A minibinder against a Pacearchaeota KH domain protein

The target is a K Homology (KH) domain-containing protein from Candidatus Pacearchaeota.

Target sequence: MIRKIDMQHMRYLNLFSKITKINTQHCFIYNGQIIFVVPGSMVSRAIGDNGKNIRRISEVLNRKVKVVMTPDGIKDAEKFISTIIYPAQLKSVEVKDNILIINAGQQNKAMLIGRNKVRLDEMKEIVKSYFGKEVKVV

Starting binder, 66 residues: DLTEKDFKSGRGFLIYYQIMQERAYQDFKDPKVEKFLKLIDKAEKKKDKKKMGEYAYQLYEYLKKQ

Co-folded model of the target and the binder:
Amino acid sequence: MIRKIDMQHMRYLNLFSKITKINTQHCFIYNGQIIFVVPGSMVSRAIGDNGKNIRRISEVLNRKVKVVMTPDGIKDAEKFISTIIYPAQLKSVEVKDNILIINAGQQNKAMLIGRNKVRLDEMKEIVKSYFGKEVKVV
Amino acid sequence: DLTEKDFKSGRGFLIYYQIMQERAYQDFKDPKVEKFLKLIDKAEKKKDKKKMGEYAYQLYEYLKKQ
């Protein structure tokens, strides 16, 4: 079954490819930013000298842009989530059965949940997509 | 908070890339941040993982104090 592709996501991916010369099938929205997922060996190239590539993409799309490294399965979940939420921080990630538990600490918990739980809902979708897990923030 | 061990084990390199990206949107460049970024880039080109970790940790600590 061919998955329906959002025309806006296709626009993001095409522009990213044109500017960086990196083809990726993975982008999503988190905290108002368009996040592109690339292999670790390509992160510096995607960013460009002095950030020229991400700044150019951001100017065209009128949205802040971020590049993160593709996770290698659930063992990379803490690193992956940490880079998505930066500059917010987490203390740890624990996986228990079907639940990925983000230990944010009291200081960061509100930032990770976000107004009207918007950031939490975005994180739930990301974690489900990449790891097949539900999310709890503690 | 990330520890010095995290940076020496390579975990801090992912945060370094995020710091680089945040800097790209800043109108004013902090000279100390720019110096650390150049040191890390130089160490990366020499494949000196130890110096990369040390400089990245120092940059991280500097930004925490701001």

The target's site includes a helical stretch with Val43, Ile47 and Ile54, a strand around Val67, and a patch running from Lys79 to Tyr86. The binder lies across it mainly with its second helix. Every structure and binding effect described here is predicted by computation, and none is measured. Each design is made from and compared with the reference, the best design up to that point.

1. Q18R and Q21N alter two second-helix glutamines that hydrogen-bond to the backbone of target Val67. Gln18 also touches the target's Lys66, Thr83 and Tyr86, and Gln21 its Ile47, Ile54 and Lys66. The design scores below the reference and has no reliable placement on the target. Arginine may be unwelcome beside Lys66, but the two changes cannot be separated.

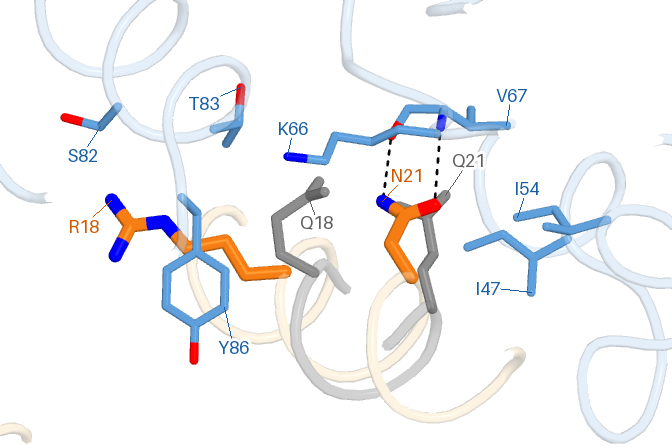
Q18R and Q21N near Ile47, Lys66, Val67 and Tyr86, with old side chains gray, new ones orange and target residues blue. Throughout, dashed lines are the polar contacts of just the one model drawn; the text goes by what most predictions agree on, which may be fewer bonds.

2. L14P and I15P replace neighbors on the same helix: Leu14 rests on target Met69, Lys79 and Thr83, and Ile15 on Tyr86. The pair scores below the reference, with its binding mode uncertain. Proline lacks the backbone NH that a helix needs, so two in succession probably distort the main contact surface.

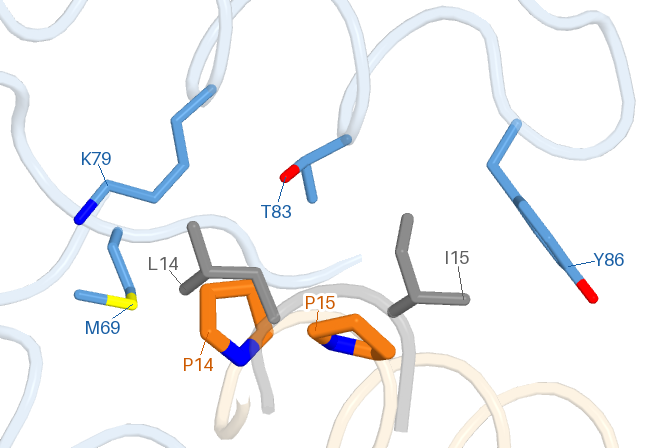
L14P and I15P beside target Met69, Lys79, Thr83 and Tyr86.

3. Q21M changes the glutamine bonded to target Val67, and R23K an arginine that only grazes target Asn50. This design scores below the reference and cannot be placed with confidence. Methionine could suit the nearby isoleucines, but it cannot replace the amide's hydrogen bond, which seems the likelier cost.

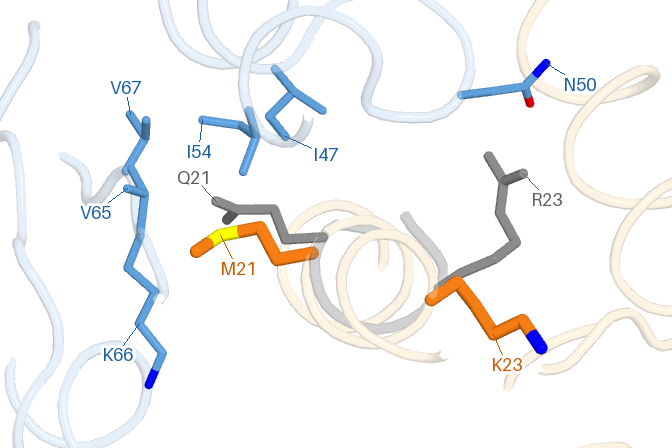
Q21M and R23K with target Ile47, Asn50, Ile54 and Val67.

4. D1H changes the binder's first residue, in marginal contact with target Gln89, while A24E changes a second-helix alanine seated against target Gly51 and Ile54. The result scores below the reference, without a trustworthy pose. An approach this close to a glycine probably leaves little room for glutamate or the water its charge needs.

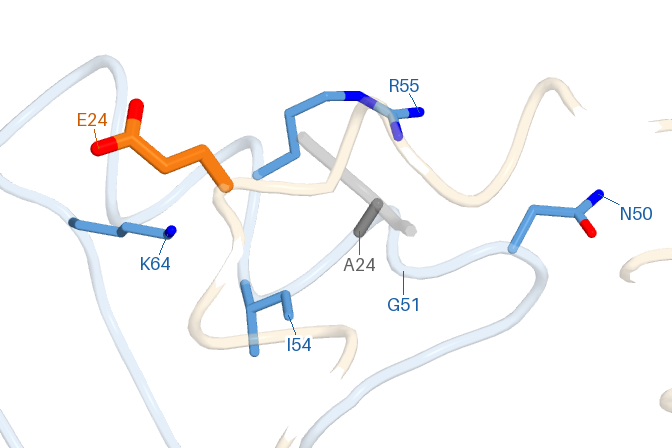
A24E, laid onto the earlier design's pose, near target Gly51, Ile54 and Arg55.

5. R11E reverses a second-helix charge that pairs with target Glu78, and R23Y replaces the arginine at the fringe of target Asn50. The design scores above the reference and takes its place. Glu11 lies against target Lys79, Tyr23 makes no lasting contact, and the backbone of binder Asp1 gains a hydrogen bond to Gln89. An acid plausibly suits Lys79, although either change could be responsible.

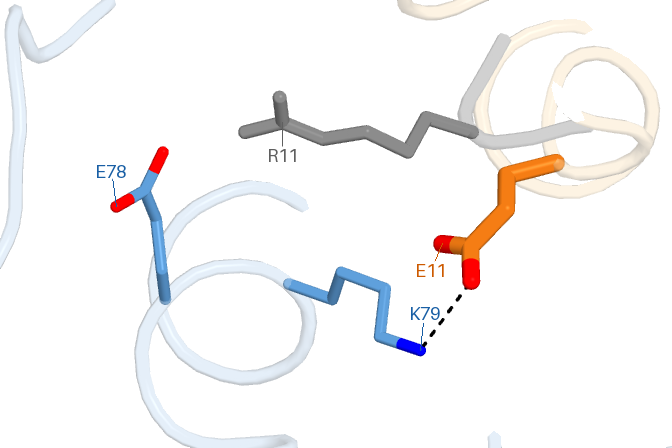
R11E with target Glu78 and Lys79.

6. I19V trims a side chain touching target Tyr86. E22R, a turn further along, replaces a glutamate that touches the same ring and forms a salt bridge with target Lys64. Together they score below the reference, and no dependable complex emerges. Turning an attraction to Lys64 into a repulsion is the more obvious suspect.

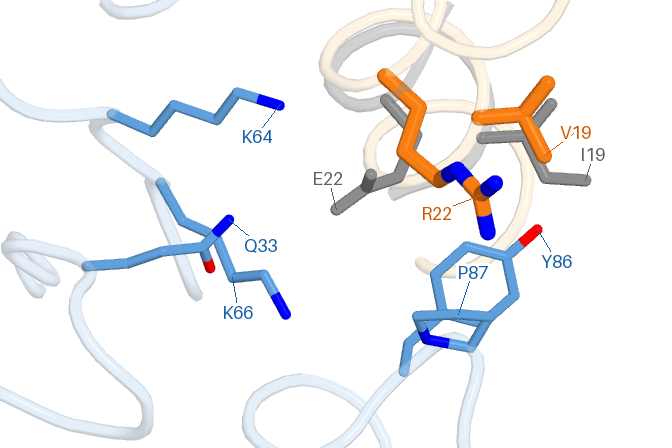
I19V and E22R near target Lys64, Lys66 and Tyr86.

7. L14E and Y25E put acids toward both ends of the second helix. Leu14 contacts target Met69 and Lys79; Tyr25 spreads over target Ile54, Arg55, Ser58 and Lys64 and hydrogen-bonds to the Val65 backbone. This design scores far below the reference, its position unresolved. Despite the positive charges nearby, glutamate probably cannot make up for the lost nonpolar surface.

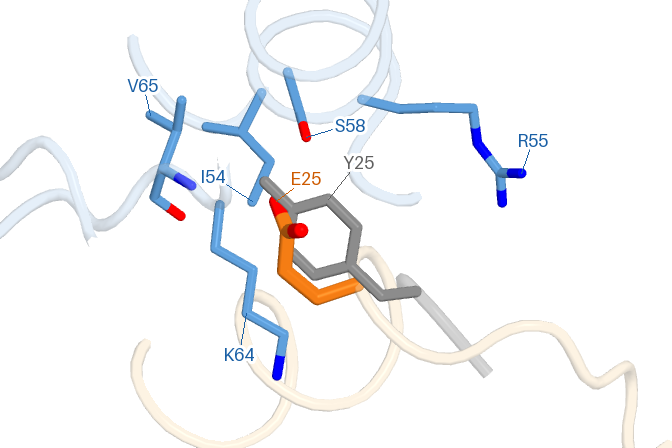
Y25E among target Ile54, Arg55, Ser58, Lys64 and Val65.

8. M20K, on its own, replaces a second-helix methionine lying against target Ile47. It scores above the reference and is carried forward. Lys20 keeps that contact, while binder Asp1 loses its bond to Gln89. The contacts do not explain the gain, though lysine's hydrocarbon stem may cover Ile47 while its charged tip suits the polar loop alongside.

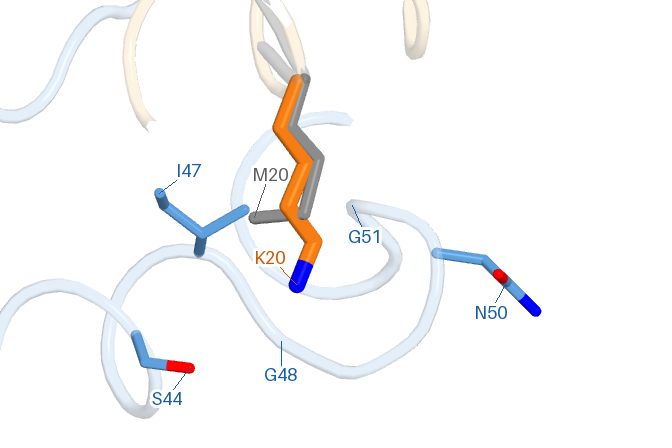
M20K with target Ser44, Ile47, Gly48 and Asn50.

9. L14V shortens the leucine on target Met69 and Lys79, and Q21S shortens the glutamine that reaches Ile47, Ile54, Lys66 and the Val67 backbone. The design scores below the reference. Val14 touches Met69 and Thr83 but leaves Lys79, while Ser21 only brushes the isoleucines and loses the hydrogen bond. Both appear to lack reach.

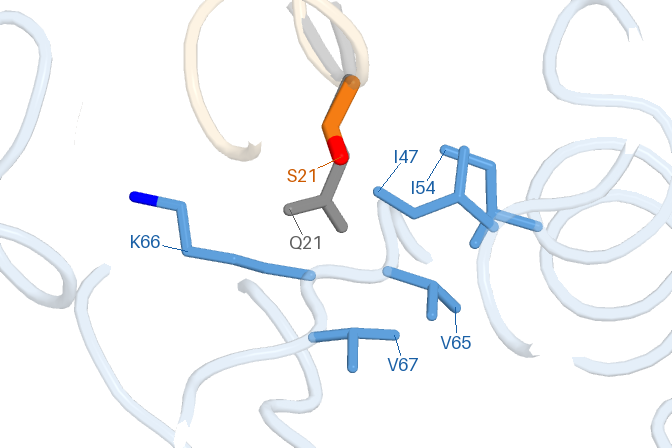
Q21S facing target Ile47, Ile54, Lys66 and Val67.

10. L14F puts a ring where leucine meets target Met69 and Lys79, and D27E lengthens a loop residue with no stable target contact. The pair scores above the reference and replaces it. Phe14 leans on Lys79, and Glu27 stays free. Binder Gln18 trades its Val67 hydrogen bond for one to Thr83, binder Lys45 pairs with target Asp49, and binder Ile15 leaves Ser82 and Tyr86. A ring against lysine's stem may help, but neither change is isolated.

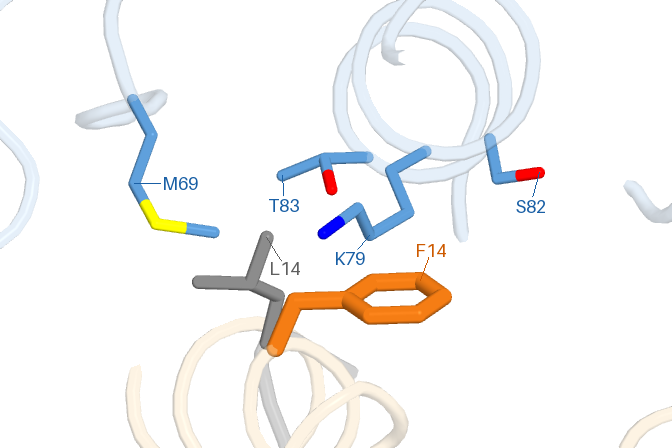
L14F beside target Met69, Lys79, Ser82 and Thr83.

11. Y25S removes the ring spanning target Ile54, Arg55, Ser58 and Lys64, from a tyrosine now bonded to the backbones of Ile54 and Val65. E44S replaces a third-helix glutamate that hydrogen-bonds to the target's Ser44. The design scores far below the reference and yields no credible pose. As in design 7, losing Tyr25 is the likely cause, though again it is not the only change.

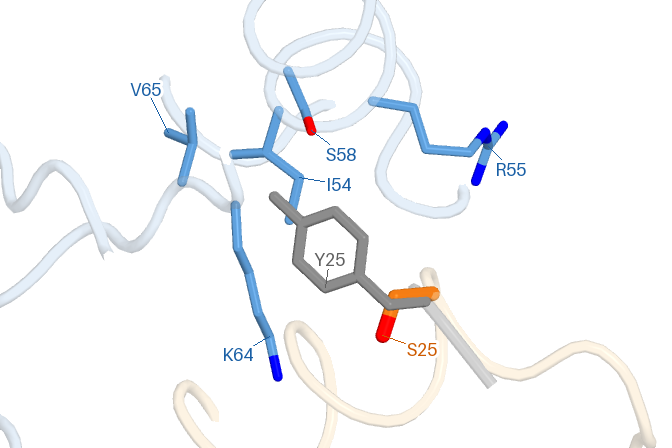
Y25S with target Ile54, Arg55, Ser58, Lys64 and Val65.

12. Y17I exchanges the second-helix tyrosine on target Val43 and Ile47 for a branched aliphatic residue. It scores far below the reference. Ile17 keeps both partners and adds Ser44, and binder residues 14, 20 and 24 gain contacts too. However, Gln18 loses its bond to target Thr83, Glu22 its salt bridge to Lys64, and Tyr25 its contact with Arg55. The ring may set how the whole helix sits.

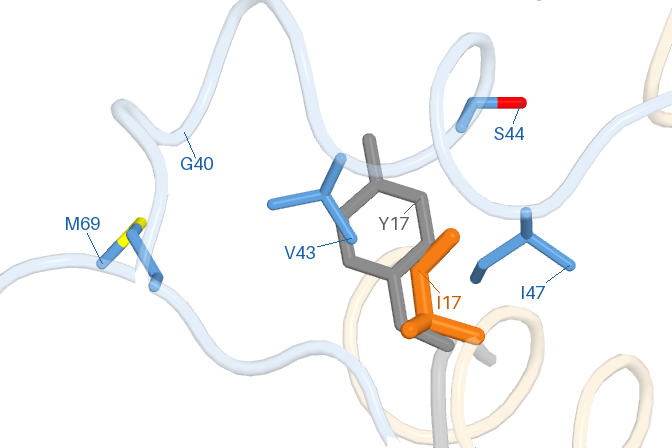
Y17I near target Gly40, Val43, Ser44 and Ile47.

13. Q21N shortens the amide that touches target Ile47, Ile54 and Lys66 and bonds to Val67. D41Q neutralizes a third-helix aspartate close to target Asp49. This design scores above the reference and succeeds it. Asn21 gives up Ile54 but keeps the rest, and Gln41 rests against Asp49. Binder Tyr17 leaves Ile47 and bonds to the Gly40 backbone, Ile19 and Lys20 gain contacts with Tyr86 and Ser44, and Gln18 loses its Thr83 bond. Relief of charge repulsion may explain the gain. Since asparagine is tolerated here, suspicion in design 1 shifts toward Q18R.

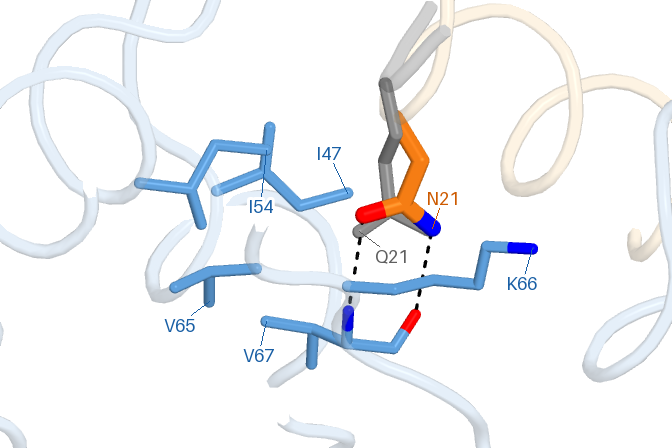
Q21N with target Ile47, Ile54, Lys66 and Val67.

14. Y16W enlarges a second-helix residue that skims target Ser44, and V33I enlarges a third-helix residue with no regular target contact. The design scores below the reference. Trp16 presses more fully on Ser44 and Ile33 stays clear, but binder Lys20 loses a hydrogen bond it had been making to the target's Gly48 backbone. The larger ring may disturb its neighbors.

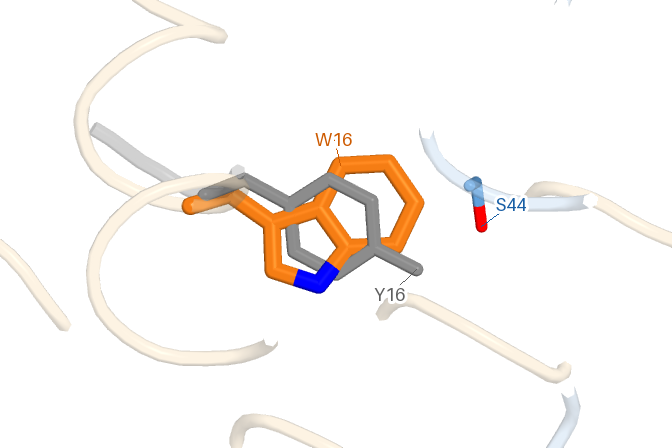
Y16W next to target Ser44.

15. K5E and P31K alter the first and third helices, at positions that do not consistently touch the target. The design scores about level with the reference, which is retained. Neither new residue engages the target, so the charge at these positions probably matters little.

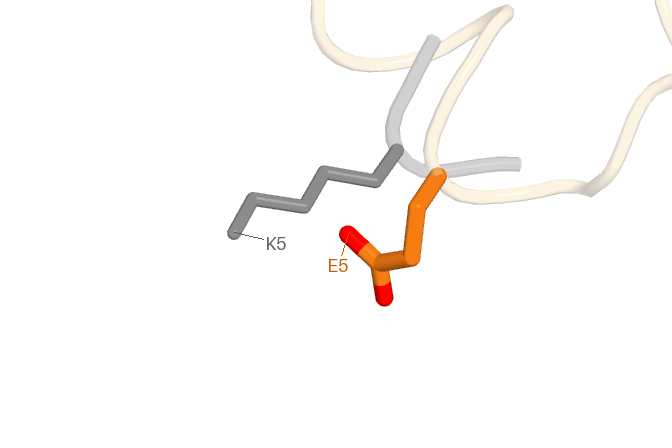
K5E, with no target residue near enough to be drawn.

16. Y16W now comes alone, replacing the tyrosine at the edge of target Ser44. It scores below the reference. Trp16 again settles on Ser44, and binder Gln18 gains a hydrogen bond to the target's Ser82 backbone. Tryptophan is therefore enough to lower the score, although these contacts do not show why.

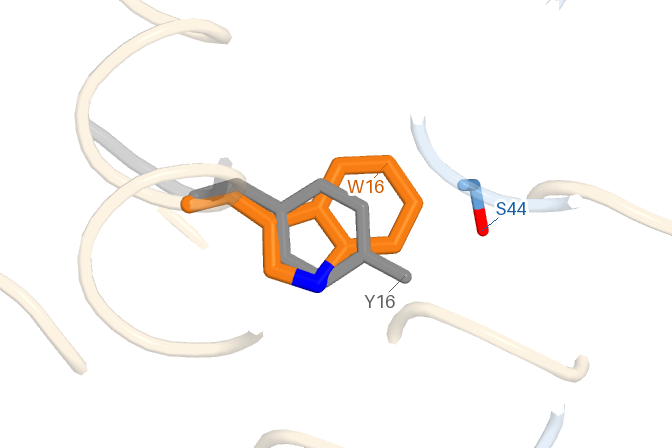
The single change Y16W beside target Ser44.

17. F14S swaps the ring on target Lys79 for a small polar side chain. The design scores far below the reference. Ser14 still touches Lys79 and binder Tyr16 bonds to Ser44, but Lys20 loses its bond to target Gly48, and Lys45 its salt bridge to Asp49. Nonpolar bulk at position 14 seems to steady the interface well beyond its own neighborhood.

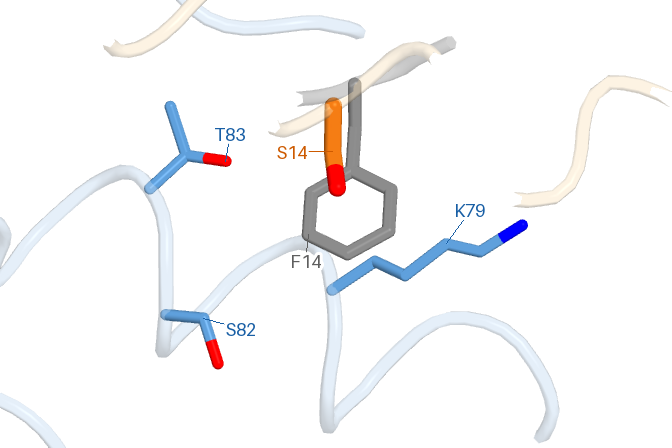
F14S with target Lys79, Ser82 and Thr83.

18. Y16W, at the tyrosine bordering target Ser44, is combined with M52F, at a fourth-helix methionine outside the interface. The pair scores far below the reference, and its placement is unreliable. The drop exceeds that for Y16W alone, suggesting that Phe52 adds a cost, perhaps by crowding the binder's own fold.

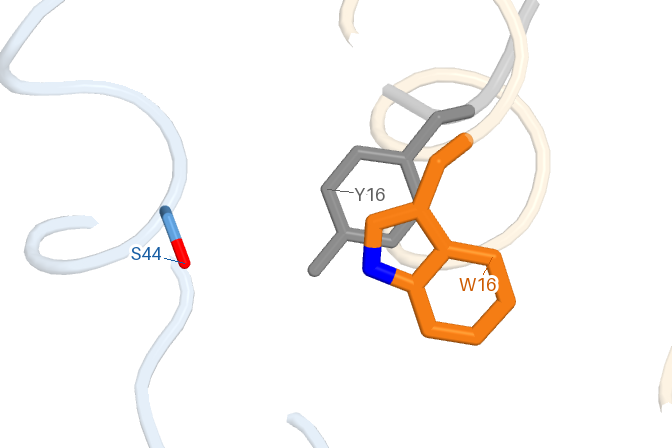
Y16W and target Ser44 in the design that also carries M52F.

19. Q18T shortens the glutamine on target Thr83 and Tyr86, and N21S the asparagine that touches Ile47 and Lys66 and bonds to Val67. The design scores far below the reference. Thr18 keeps Tyr86 and hydrogen-bonds to Thr83, binder Glu22 gains a salt bridge to Lys66, and binder Lys29 is no longer close to Arg55. Ser21, however, retains only Ile47. As in design 9, serine seems too short to reach the strand, though Thr18 may share the blame.

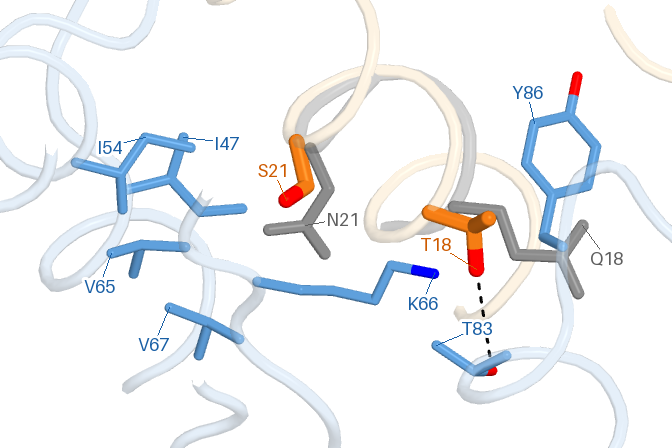
Q18T and N21S near target Ile47, Lys66, Val67, Thr83 and Tyr86.

Design 13 is the best overall. It carries R11E, L14F, M20K, Q21N, R23Y, D27E and D41Q, scores far above the starting binder, and has a confidently predicted interface.

Final sequence: DLTEKDFKSGEGFFIYYQIKNEYAYQEFKDPKVEKFLKLIQKAEKKKDKKKMGEYAYQLYEYLKKQ

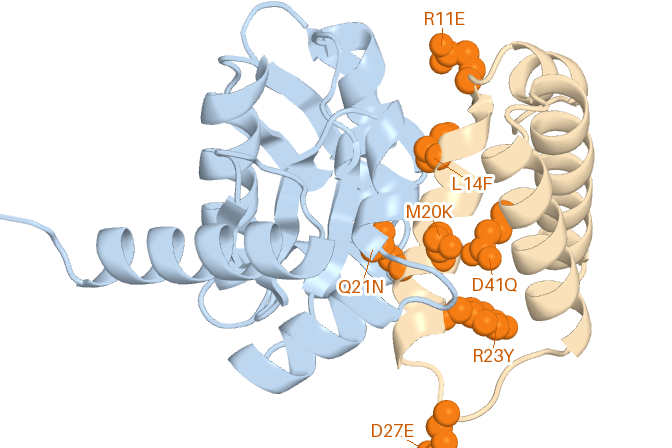
The final complex, with the target pale blue, the binder pale orange and the side chains that differ from the start as orange spheres.

For this target, the predictions favor an unbroken second helix with aromatic residues at 14, 17 and 25: phenylalanine against target Lys79, tyrosine at Val43 and Gly40, and tyrosine across Ile54 to Val65. Position 21 appears to need an amide that reaches the Val67 backbone, and position 24 a small residue against Gly51. Lysine at 20 covers Ile47 and bonds to Gly48, while binder Gln18 and Ile19 rest on Tyr86.

Around that core, the favored designs match the target's charges, with binder Glu11 at Lys79, Glu22 at Lys64, and Lys45 and a neutral Gln41 at Asp49. The evidence for these is less direct, because none was changed alone. The predictions argue most clearly against serine at 14, isoleucine at 17 and tryptophan at 16. Paired changes also caution against prolines in the helix, arginine at 18 or 22, serine or methionine at 21, glutamate at 24, and loss of the ring at 25.